# Reading a minibinder's interface with a SiaC family protein

The starting design is an 83-residue minibinder that sits against a helical face of its target, a SiaC family regulatory phosphoprotein domain-containing protein from Bacteroidota.

Target sequence: MDNLLIEGTINTPKIDFNATTNLLKIWGRSIPEHPINFYKPIENWLDTYITTSPEEITLEIYLDYLNTHSTECMYILLKKLANYQSTLSKNVKVVWLYDEDDEDMESMGEDISDIVKLPIELKTL

Starting binder: SFAEYPYELALLQIPVIKRKIGNTDDEAVRQRFGAQLKSKLKFHLGDEGKPVIEYLEAFMEAKDYDKIDEAFDKMAEMVKALQ

Here is the predicted structure of the unmutated complex.
């Protein structure tokens, strides 16, 4: 299947999803004007990617800000991975990267991890 | 979809918006974030969320932000009890 590459903007993250290496990256800032429209193709790609039954997935997330609607879209993406891991016993690794002094983004990663029930590695950039 | 995880999304927004309110001294901005949480609770929980929304409204009216952690923990407990 094709890779997904969406270039970042000042308000939307770069999306670099590689189906060959199974390395998925979301990097930047998420305050899209239309969050559902921005995240829908990403959700669709992920739905298709999961049907190829990859044995290992690594998702790296680095965001210096997300608005409240983006946090819900992020939850949905992570929940798809959590369901995939739990129902098919696949290896899913999620790394939540944040700047050393960014306590808000560290706390965001903790909150999402607690709610989605998927282990997330919190790591300084 | 969002409709599949109403309690989880409501539970996520409580600590998220708590930090946004706690990160500012601007009362107008605090009230805007309180209104955002009210809107999220209503959207996700519908009528079940009404007691939580009323509790949030009372907290935002009282403006006793020194007690924000206790109040938002209570709201999270109320949402968990709906599940």
């Amino acid at each position: 299947m094709d890779n997904l590459l969406i270039e970042g903007t000042i308000n939307t993250p770069k999306i670099d999803f590689n189906a060959t290496t199974n390395l998925l990256k979301i990097w930047g800032r998420s305050i899209p004007e239309h969050p559902i429209n921005f995240y829908k193709p990403i959700e669709n790609w992920l739905d298709t990617y999961i049907t190829t039954s990859p044995e290992e997935i690594t998702l790296e997330i680095y965001l210096d800000y997300l608005n409240t609607h983006s946090t819900e879209c992020m939850y949905i993406l992570l929940k798809k991975l959590a369901n995939y891991q739990s129902t098919l016993s696949k290896n899913v690794k999620v790394v939540w990267l944040y700047d050393e002094d960014d306590e808000d983004m560290e706390s965001m990663g903790e909150d999402i991890s607690d709610i989605v029930k998927l282990p997330i590695e919190l790591k300084t950039l | 979809s969002f409709a599949e995880y109403p309690y989880e999304l409501a539970l996520l927004q409580i600590p998220v918006i708590k930090r946004k309110i706690g990160n500012t001294d601007d009362e107008a901005v605090r009230q805007r974030f309180g209104a955002q949480l009210k809107s999220k609770l209503k959207f996700h929980l519908g009528d079940e969320g009404k007691p939580v929304i009323e509790y949030l409204e009372a907290f935002m009216e009282a403006k006793d932000y020194d007690k924000i952690d206790e109040a938002f923990d209570k709201m999270a407990e109320m949402v968990k009890a709906l599940q």

From the binder's opening loop, F2 and Y5 reach the surface around target I76. Helix 1 lays L9, L12 and Q13 along target T71, E72 and Y75, while its R19 pairs with target D111. Helix 2 brings K40 and H44 to target E72.

All structures and outcomes here are computed predictions, and none has been confirmed by experiment. Each variant is made from the best design so far, the incumbent, and compared with it.

## L9F

Q: What follows when L9F puts an aromatic ring on the binder's first helix?

A: Predicted affinity falls, and the starting design remains the incumbent. Phenylalanine keeps leucine's contacts with target E72 and Y75 and also reaches I76. Meanwhile, binder Y5 loses its contact with target I76 and its hydrogen bond to N83, suggesting that the ring crowds a useful neighbour.

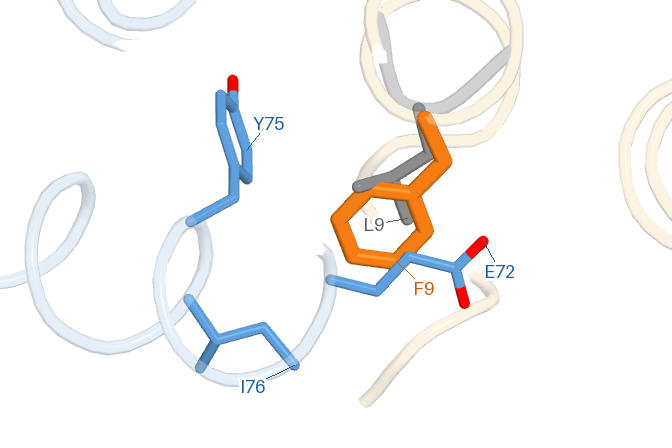
L9F is shown with the old side chain in gray, the new one in orange, and target E72, Y75 and I76 in blue. Only one of the repeated predictions is pictured each time, with dashes for its possible hydrogen bonds; the discussion ignores those that don't recur across predictions.

## F2R

Q: How does the binder fare with F2R in its opening loop?

A: Predicted affinity falls sharply. F2 nestles among target I36, H69, E72, C73 and I76, whereas the arginine variant cannot be placed reliably. A flexible, charged chain is probably a poor match for this partly nonpolar patch, even with an acid nearby.

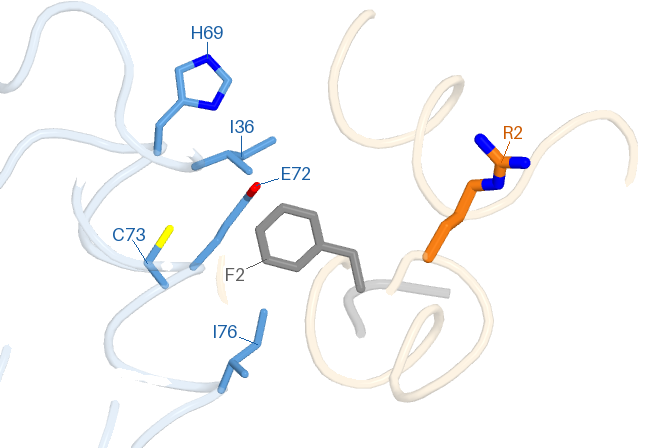
F2R is shown with target I36, H69, E72, C73 and I76.

## Y5I

Q: Y5I exchanges the loop's tyrosine for a branched hydrocarbon. With what effect?

A: There is a large fall in predicted affinity. Tyrosine lies against target Y75, I76 and K79 and hydrogen-bonds to N83. Isoleucine has neither its reach nor its hydroxyl, a plausible explanation, though the modelled complex is too uncertain to show new contacts.

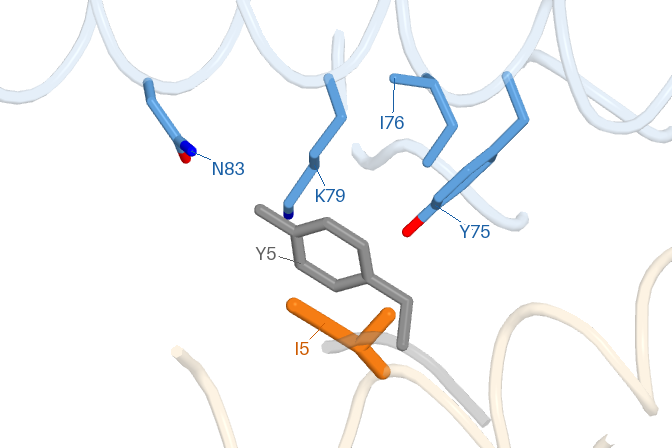
Y5I is laid onto the incumbent's pose beside target Y75, I76, K79 and N83.

## F2E

Q: What about a negative charge in the loop, with F2E?

A: Predicted affinity falls steeply, and no dependable binding arrangement emerges. Since both charges fare badly in place of the ring, the patch around target C73 and I76 appears to prefer a nonpolar partner.

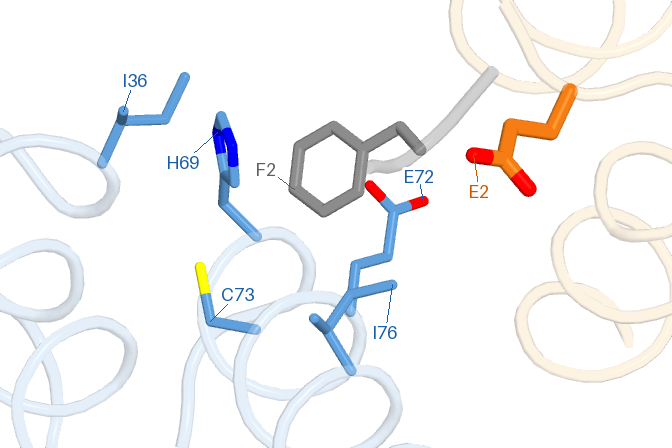
F2E is overlaid on the incumbent's pose near target H69, E72, C73 and I76.

## E8D

Q: E8D shortens an acidic side chain on helix 1 by one carbon. What happens?

A: Predicted affinity rises, and E8D is carried forward. Like glutamate, aspartate touches target Y75 and I115, but it adds a hydrogen bond to Y75. The shorter chain may hold its carboxylate in a better position for that bond.

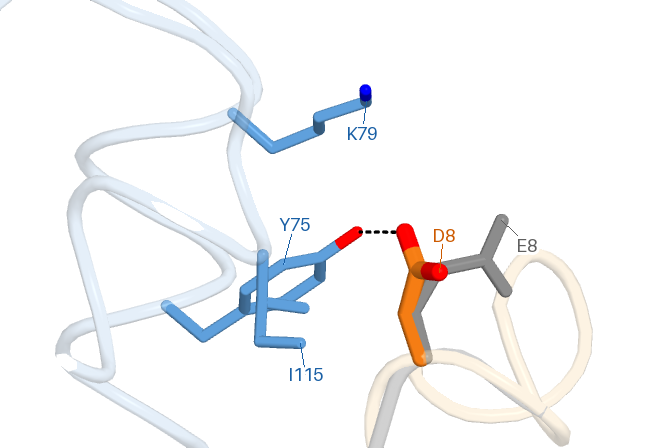
E8D appears beside target Y75, K79 and I115.

## K40N

Q: What comes of removing a positive charge from helix 2 with K40N?

A: Predicted affinity is about the same, so the incumbent stays. Lysine's salt bridge to target E72 disappears, and asparagine only grazes target T68. Binder F2, Q13 and K20 also give up contacts. The bridge seems dispensable, perhaps because water competes well for both charges.

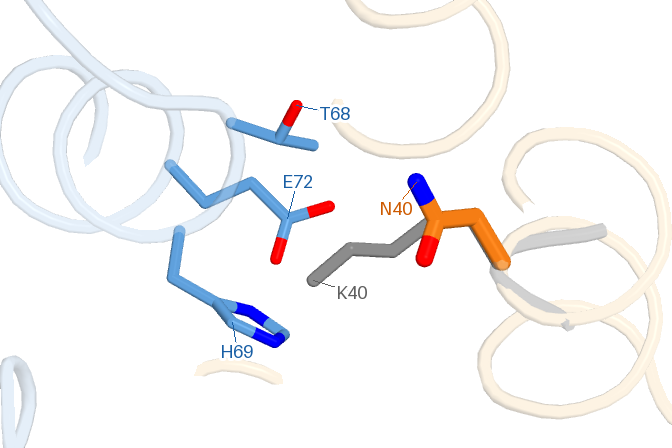
K40N is drawn with target T68, H69 and E72.

## Q36E

Q: Q36E turns an amide on helix 2 into an acid. How does the design respond?

A: Predicted affinity rises sharply, making this variant the incumbent. Glutamine hardly meets target T68, while glutamate rests against it and forms a hydrogen bond. A carboxylate is a strong acceptor, which may explain the gain despite binder F2 losing touch with target I36.

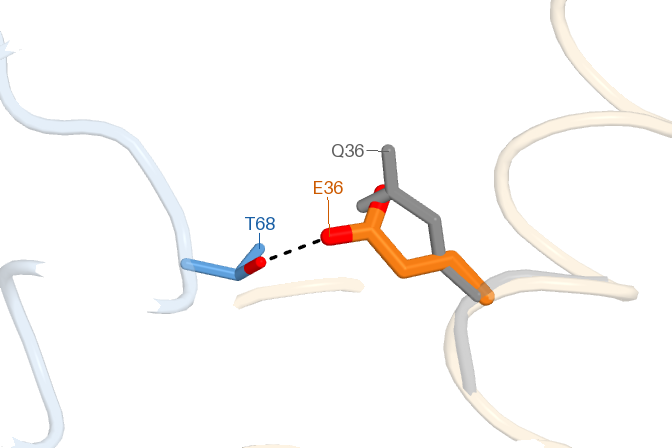
Q36E is shown next to target T68.

## K20L

Q: Where does K20L, a leucine for a lysine on helix 1, leave the design?

A: Predicted affinity rises, and K20L joins E8D+Q36E in the incumbent. Lysine hydrogen-bonds to target Y65 and leans on T68, whereas leucine merely brushes T68. Binder Q13 also loses its hydrogen bond to target E72. These contacts do not explain the gain, although leucine's liking for helices could contribute.

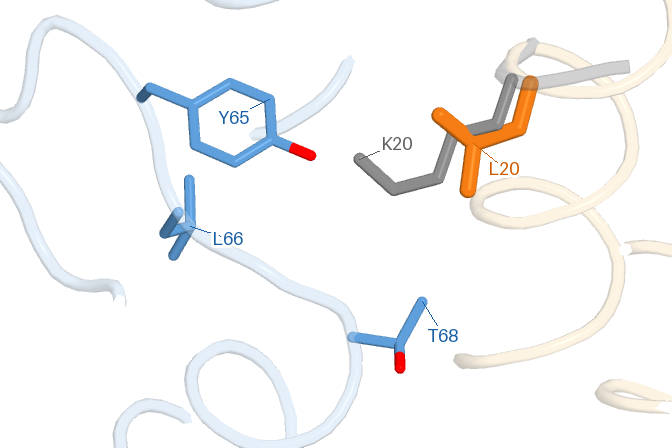
K20L appears with target Y65, L66 and T68.

## Q13K

Q: What does a positive charge in the middle of helix 1, Q13K, do?

A: It brings a steep fall in predicted affinity. Glutamine hydrogen-bonds to target T71 and touches E72. Lysine trades that bond for one to the backbone of target T68 and a salt bridge with E72, while binder I17 loses contact with T68. The new bonds may not repay the cost of confining a charge within the interface.

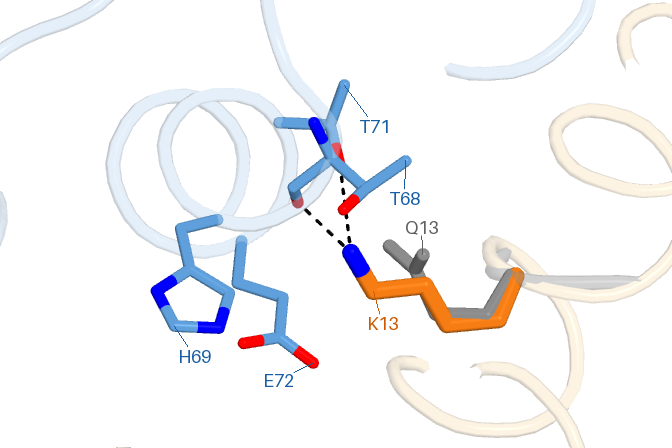
Q13K is drawn among target T68, H69, T71 and E72.

## Q13L

Q: And if the same position becomes nonpolar, with Q13L?

A: Predicted affinity holds roughly level, and Q13 stays. Leucine keeps the contact with target E72 but cannot hydrogen-bond to T71 through its side chain, and binder L12 gains contact with target Y75. Glutamine's bond appears to be replaceable.

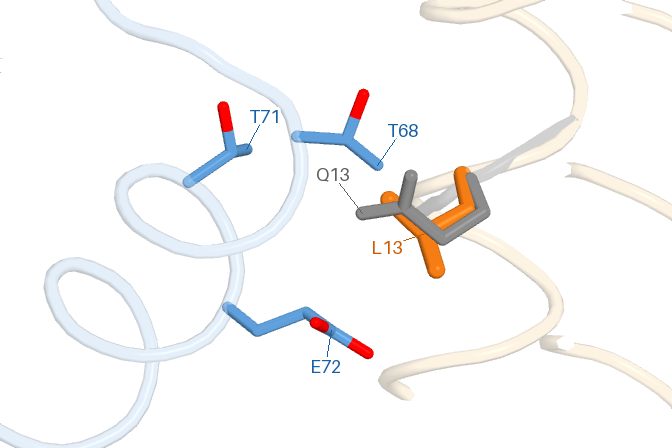
Q13L is shown with target T68, T71 and E72.

## P15N

Q: P15N takes a proline out of helix 1. What is the result?

A: Little changes in predicted affinity, and P15 is retained. Both residues lie against target D111. Binder L12 shifts from target I112 to I115, and binder I17 leaves target T68. Proline often strains a helix, but removing it brings no evident benefit here.

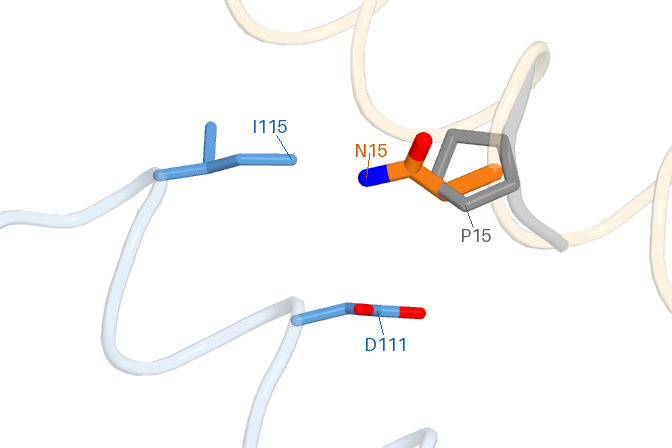
P15N appears beside target D111 and I115.

## Y5L

Q: How does leucine serve in the opening loop, with Y5L?

A: Predicted affinity falls a long way. Of tyrosine's target partners, Y75, I76, K79 and N83, leucine keeps only Y75. Binder F2 also comes away from target E72, C73 and I76, so tyrosine may help seat the whole loop. A new salt bridge from binder E4 to target K79 does not make up the difference.

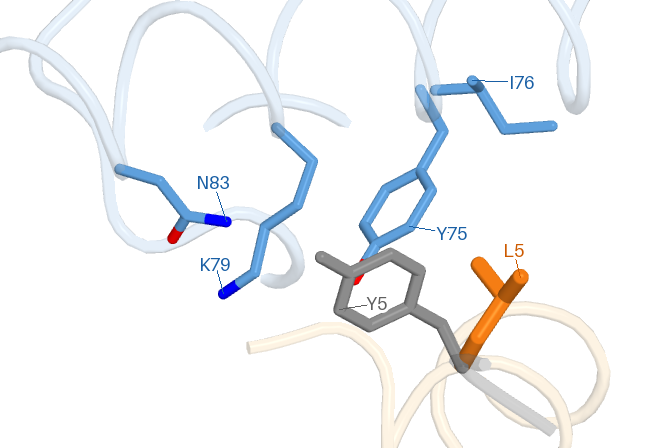
Y5L is drawn with target Y75, I76, K79 and N83.

## L9Y

Q: L9Y gives helix 1 a ring bearing a hydroxyl. What follows?

A: Predicted affinity falls heavily. Tyrosine touches target E72 and Y75 as leucine does, but binder F2 and Y5 both lose target I76, and F2 also loses C73. Although binder L11 and L12 gain contacts, the likely story matches L9F: a ring here disturbs the loop.

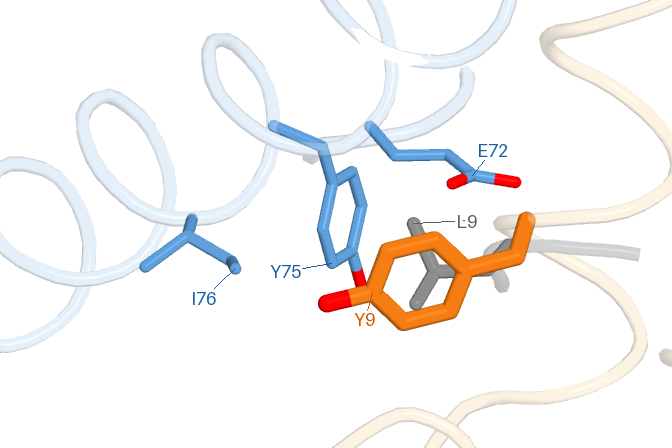
L9Y is shown against target E72, Y75 and I76.

## L12G

Q: What happens when L12G removes a side chain from helix 1?

A: A large fall in predicted affinity results. Leucine spans target T71, D111 and I112, while glycine makes only glancing contact with Y75 and I115. Binder F2 and Y5 lose contacts too. Glycine probably leaves a gap and may also loosen the helix.

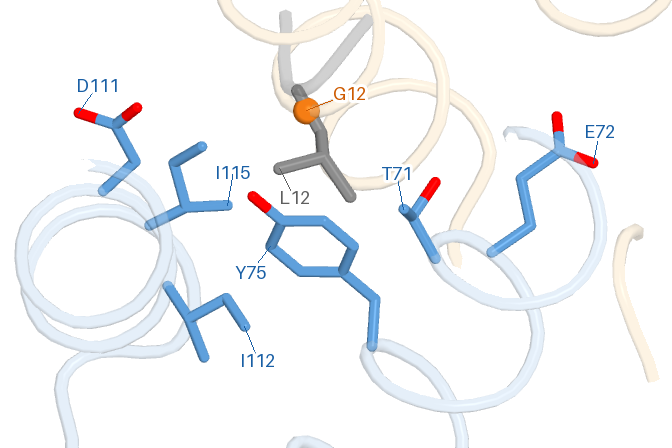
L12G appears with target T71, Y75, D111, I112 and I115.

## L12K

Q: How does a long, charged side chain do there, with L12K?

A: Predicted affinity falls sharply, and the binder's placement becomes too uncertain to read. Target D111 offers a possible charge partner, but leucine also covers nonpolar target I112. Together with L12G, this suggests that the site needs hydrophobic bulk.

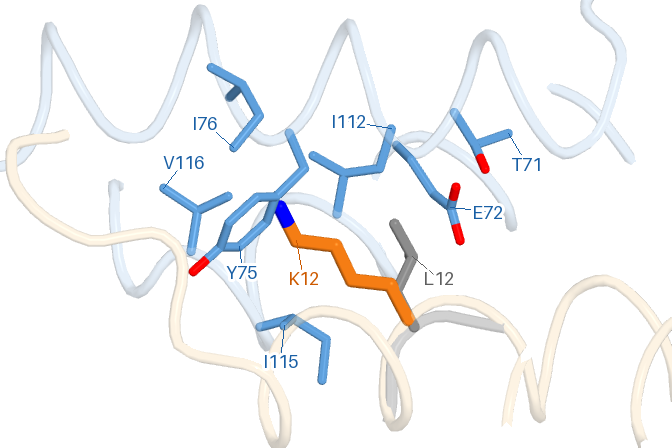
L12K is laid onto the incumbent's pose among target T71, Y75, I112, I115 and V116.

## D8M

Q: D8M replaces the short acid on helix 1 with methionine. To what effect?

A: Predicted affinity falls. Methionine still rests on target Y75 and I115 but lacks the hydrogen bond to Y75, and added contacts from binder L12 and Q13 do not compensate. Aspartate outranks both glutamate and methionine and alone makes that bond, the likely source of its advantage.

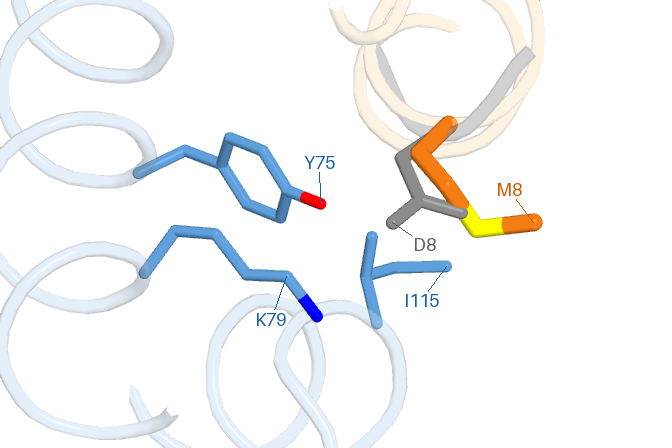
D8M is drawn beside target Y75, K79 and I115.

## Y5S

Q: Y5S keeps a hydroxyl in the loop, on a smaller side chain. How does it compare?

A: Predicted affinity falls far below the incumbent's. Serine scarcely reaches target Y75 and misses I76, K79 and N83. As with Y5L, binder F2 loses target E72, C73 and I76. A hydroxyl seems of little use without the ring that positions it.

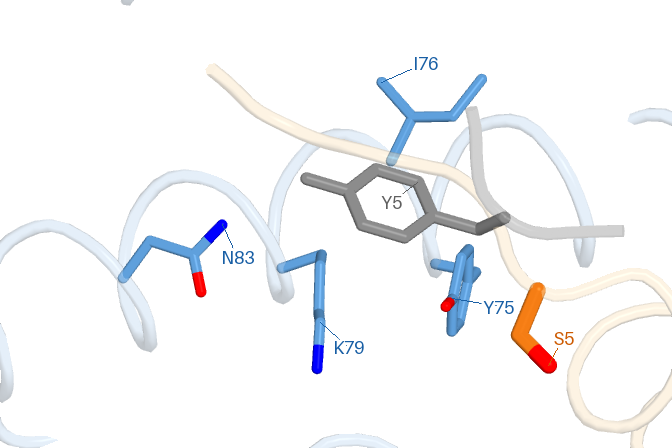
Y5S is shown with target Y75, I76, K79 and N83.

## H44Y

Q: What does a larger ring on helix 2, H44Y, change?

A: Predicted affinity is essentially unmoved, and H44 stays. Tyrosine preserves histidine's hydrogen bond to target E72 and also presses against that residue, while binder K40 stops doing so. One contact may simply stand in for the other.

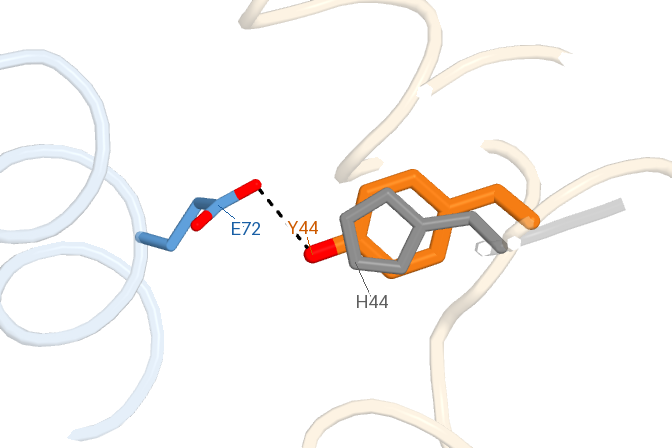
H44Y appears next to target E72.

## Q13M

Q: How does Q13M, a flexible nonpolar chain on helix 1, fare?

A: Predicted affinity stays about level, and the incumbent stands. Methionine lies against target T71 and E72 without glutamine's hydrogen bond, and binder L12 gains target Y75 and I115. As with Q13L, nonpolar contact appears able to replace the polar one.

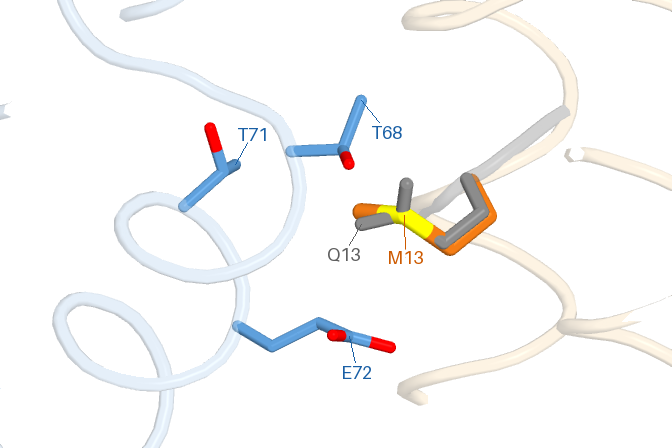
Q13M is drawn with target T68, T71 and E72.

## E8D+Q36E+K20L

The best design overall carries E8D+Q36E+K20L. Its interface is modelled with confidence, and its predicted affinity is far above that of the start.

Final binder: SFAEYPYDLALLQIPVIKRLIGNTDDEAVRQRFGAELKSKLKFHLGDEGKPVIEYLEAFMEAKDYDKIDEAFDKMAEMVKALQ

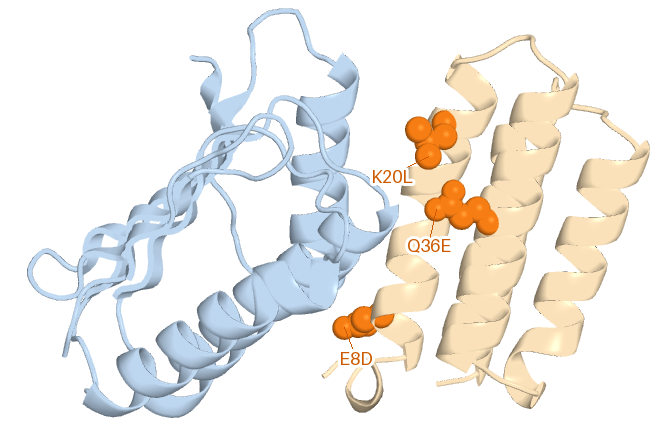
The whole final complex shows the target in pale blue and the binder in pale orange, with the E8D+Q36E+K20L side chains as orange spheres.

## What this target wants from a binder

The predictions favor an interface carried by aromatic and hydrophobic side chains. Binder F2 supplies a ring for the patch around target C73 and I76, and binder Y5 lies along target Y75, I76 and K79 while reaching N83. Leucine suits binder position 9, where it appears to leave room for the loop, and position 12, where it spans target T71 and I112.

Around these anchors, the predictions favor well-placed acids: aspartate at binder position 8 to hydrogen-bond with target Y75, and glutamate at binder position 36 for target T68. Leucine is preferred to lysine at binder position 20, for reasons the contacts leave open. The binder has more latitude elsewhere, accepting glutamine, leucine or methionine at position 13 and tolerating P15N, K40N and H44Y individually.

The binder changes to avoid, by these predictions, are a charge at position 2, smaller nonaromatic residues at 5, aromatic rings at 9, glycine or lysine at 12, and lysine at 13. An added contact or salt bridge does not ensure higher predicted affinity, so each substitution is best judged together with its effect on the neighbouring anchors.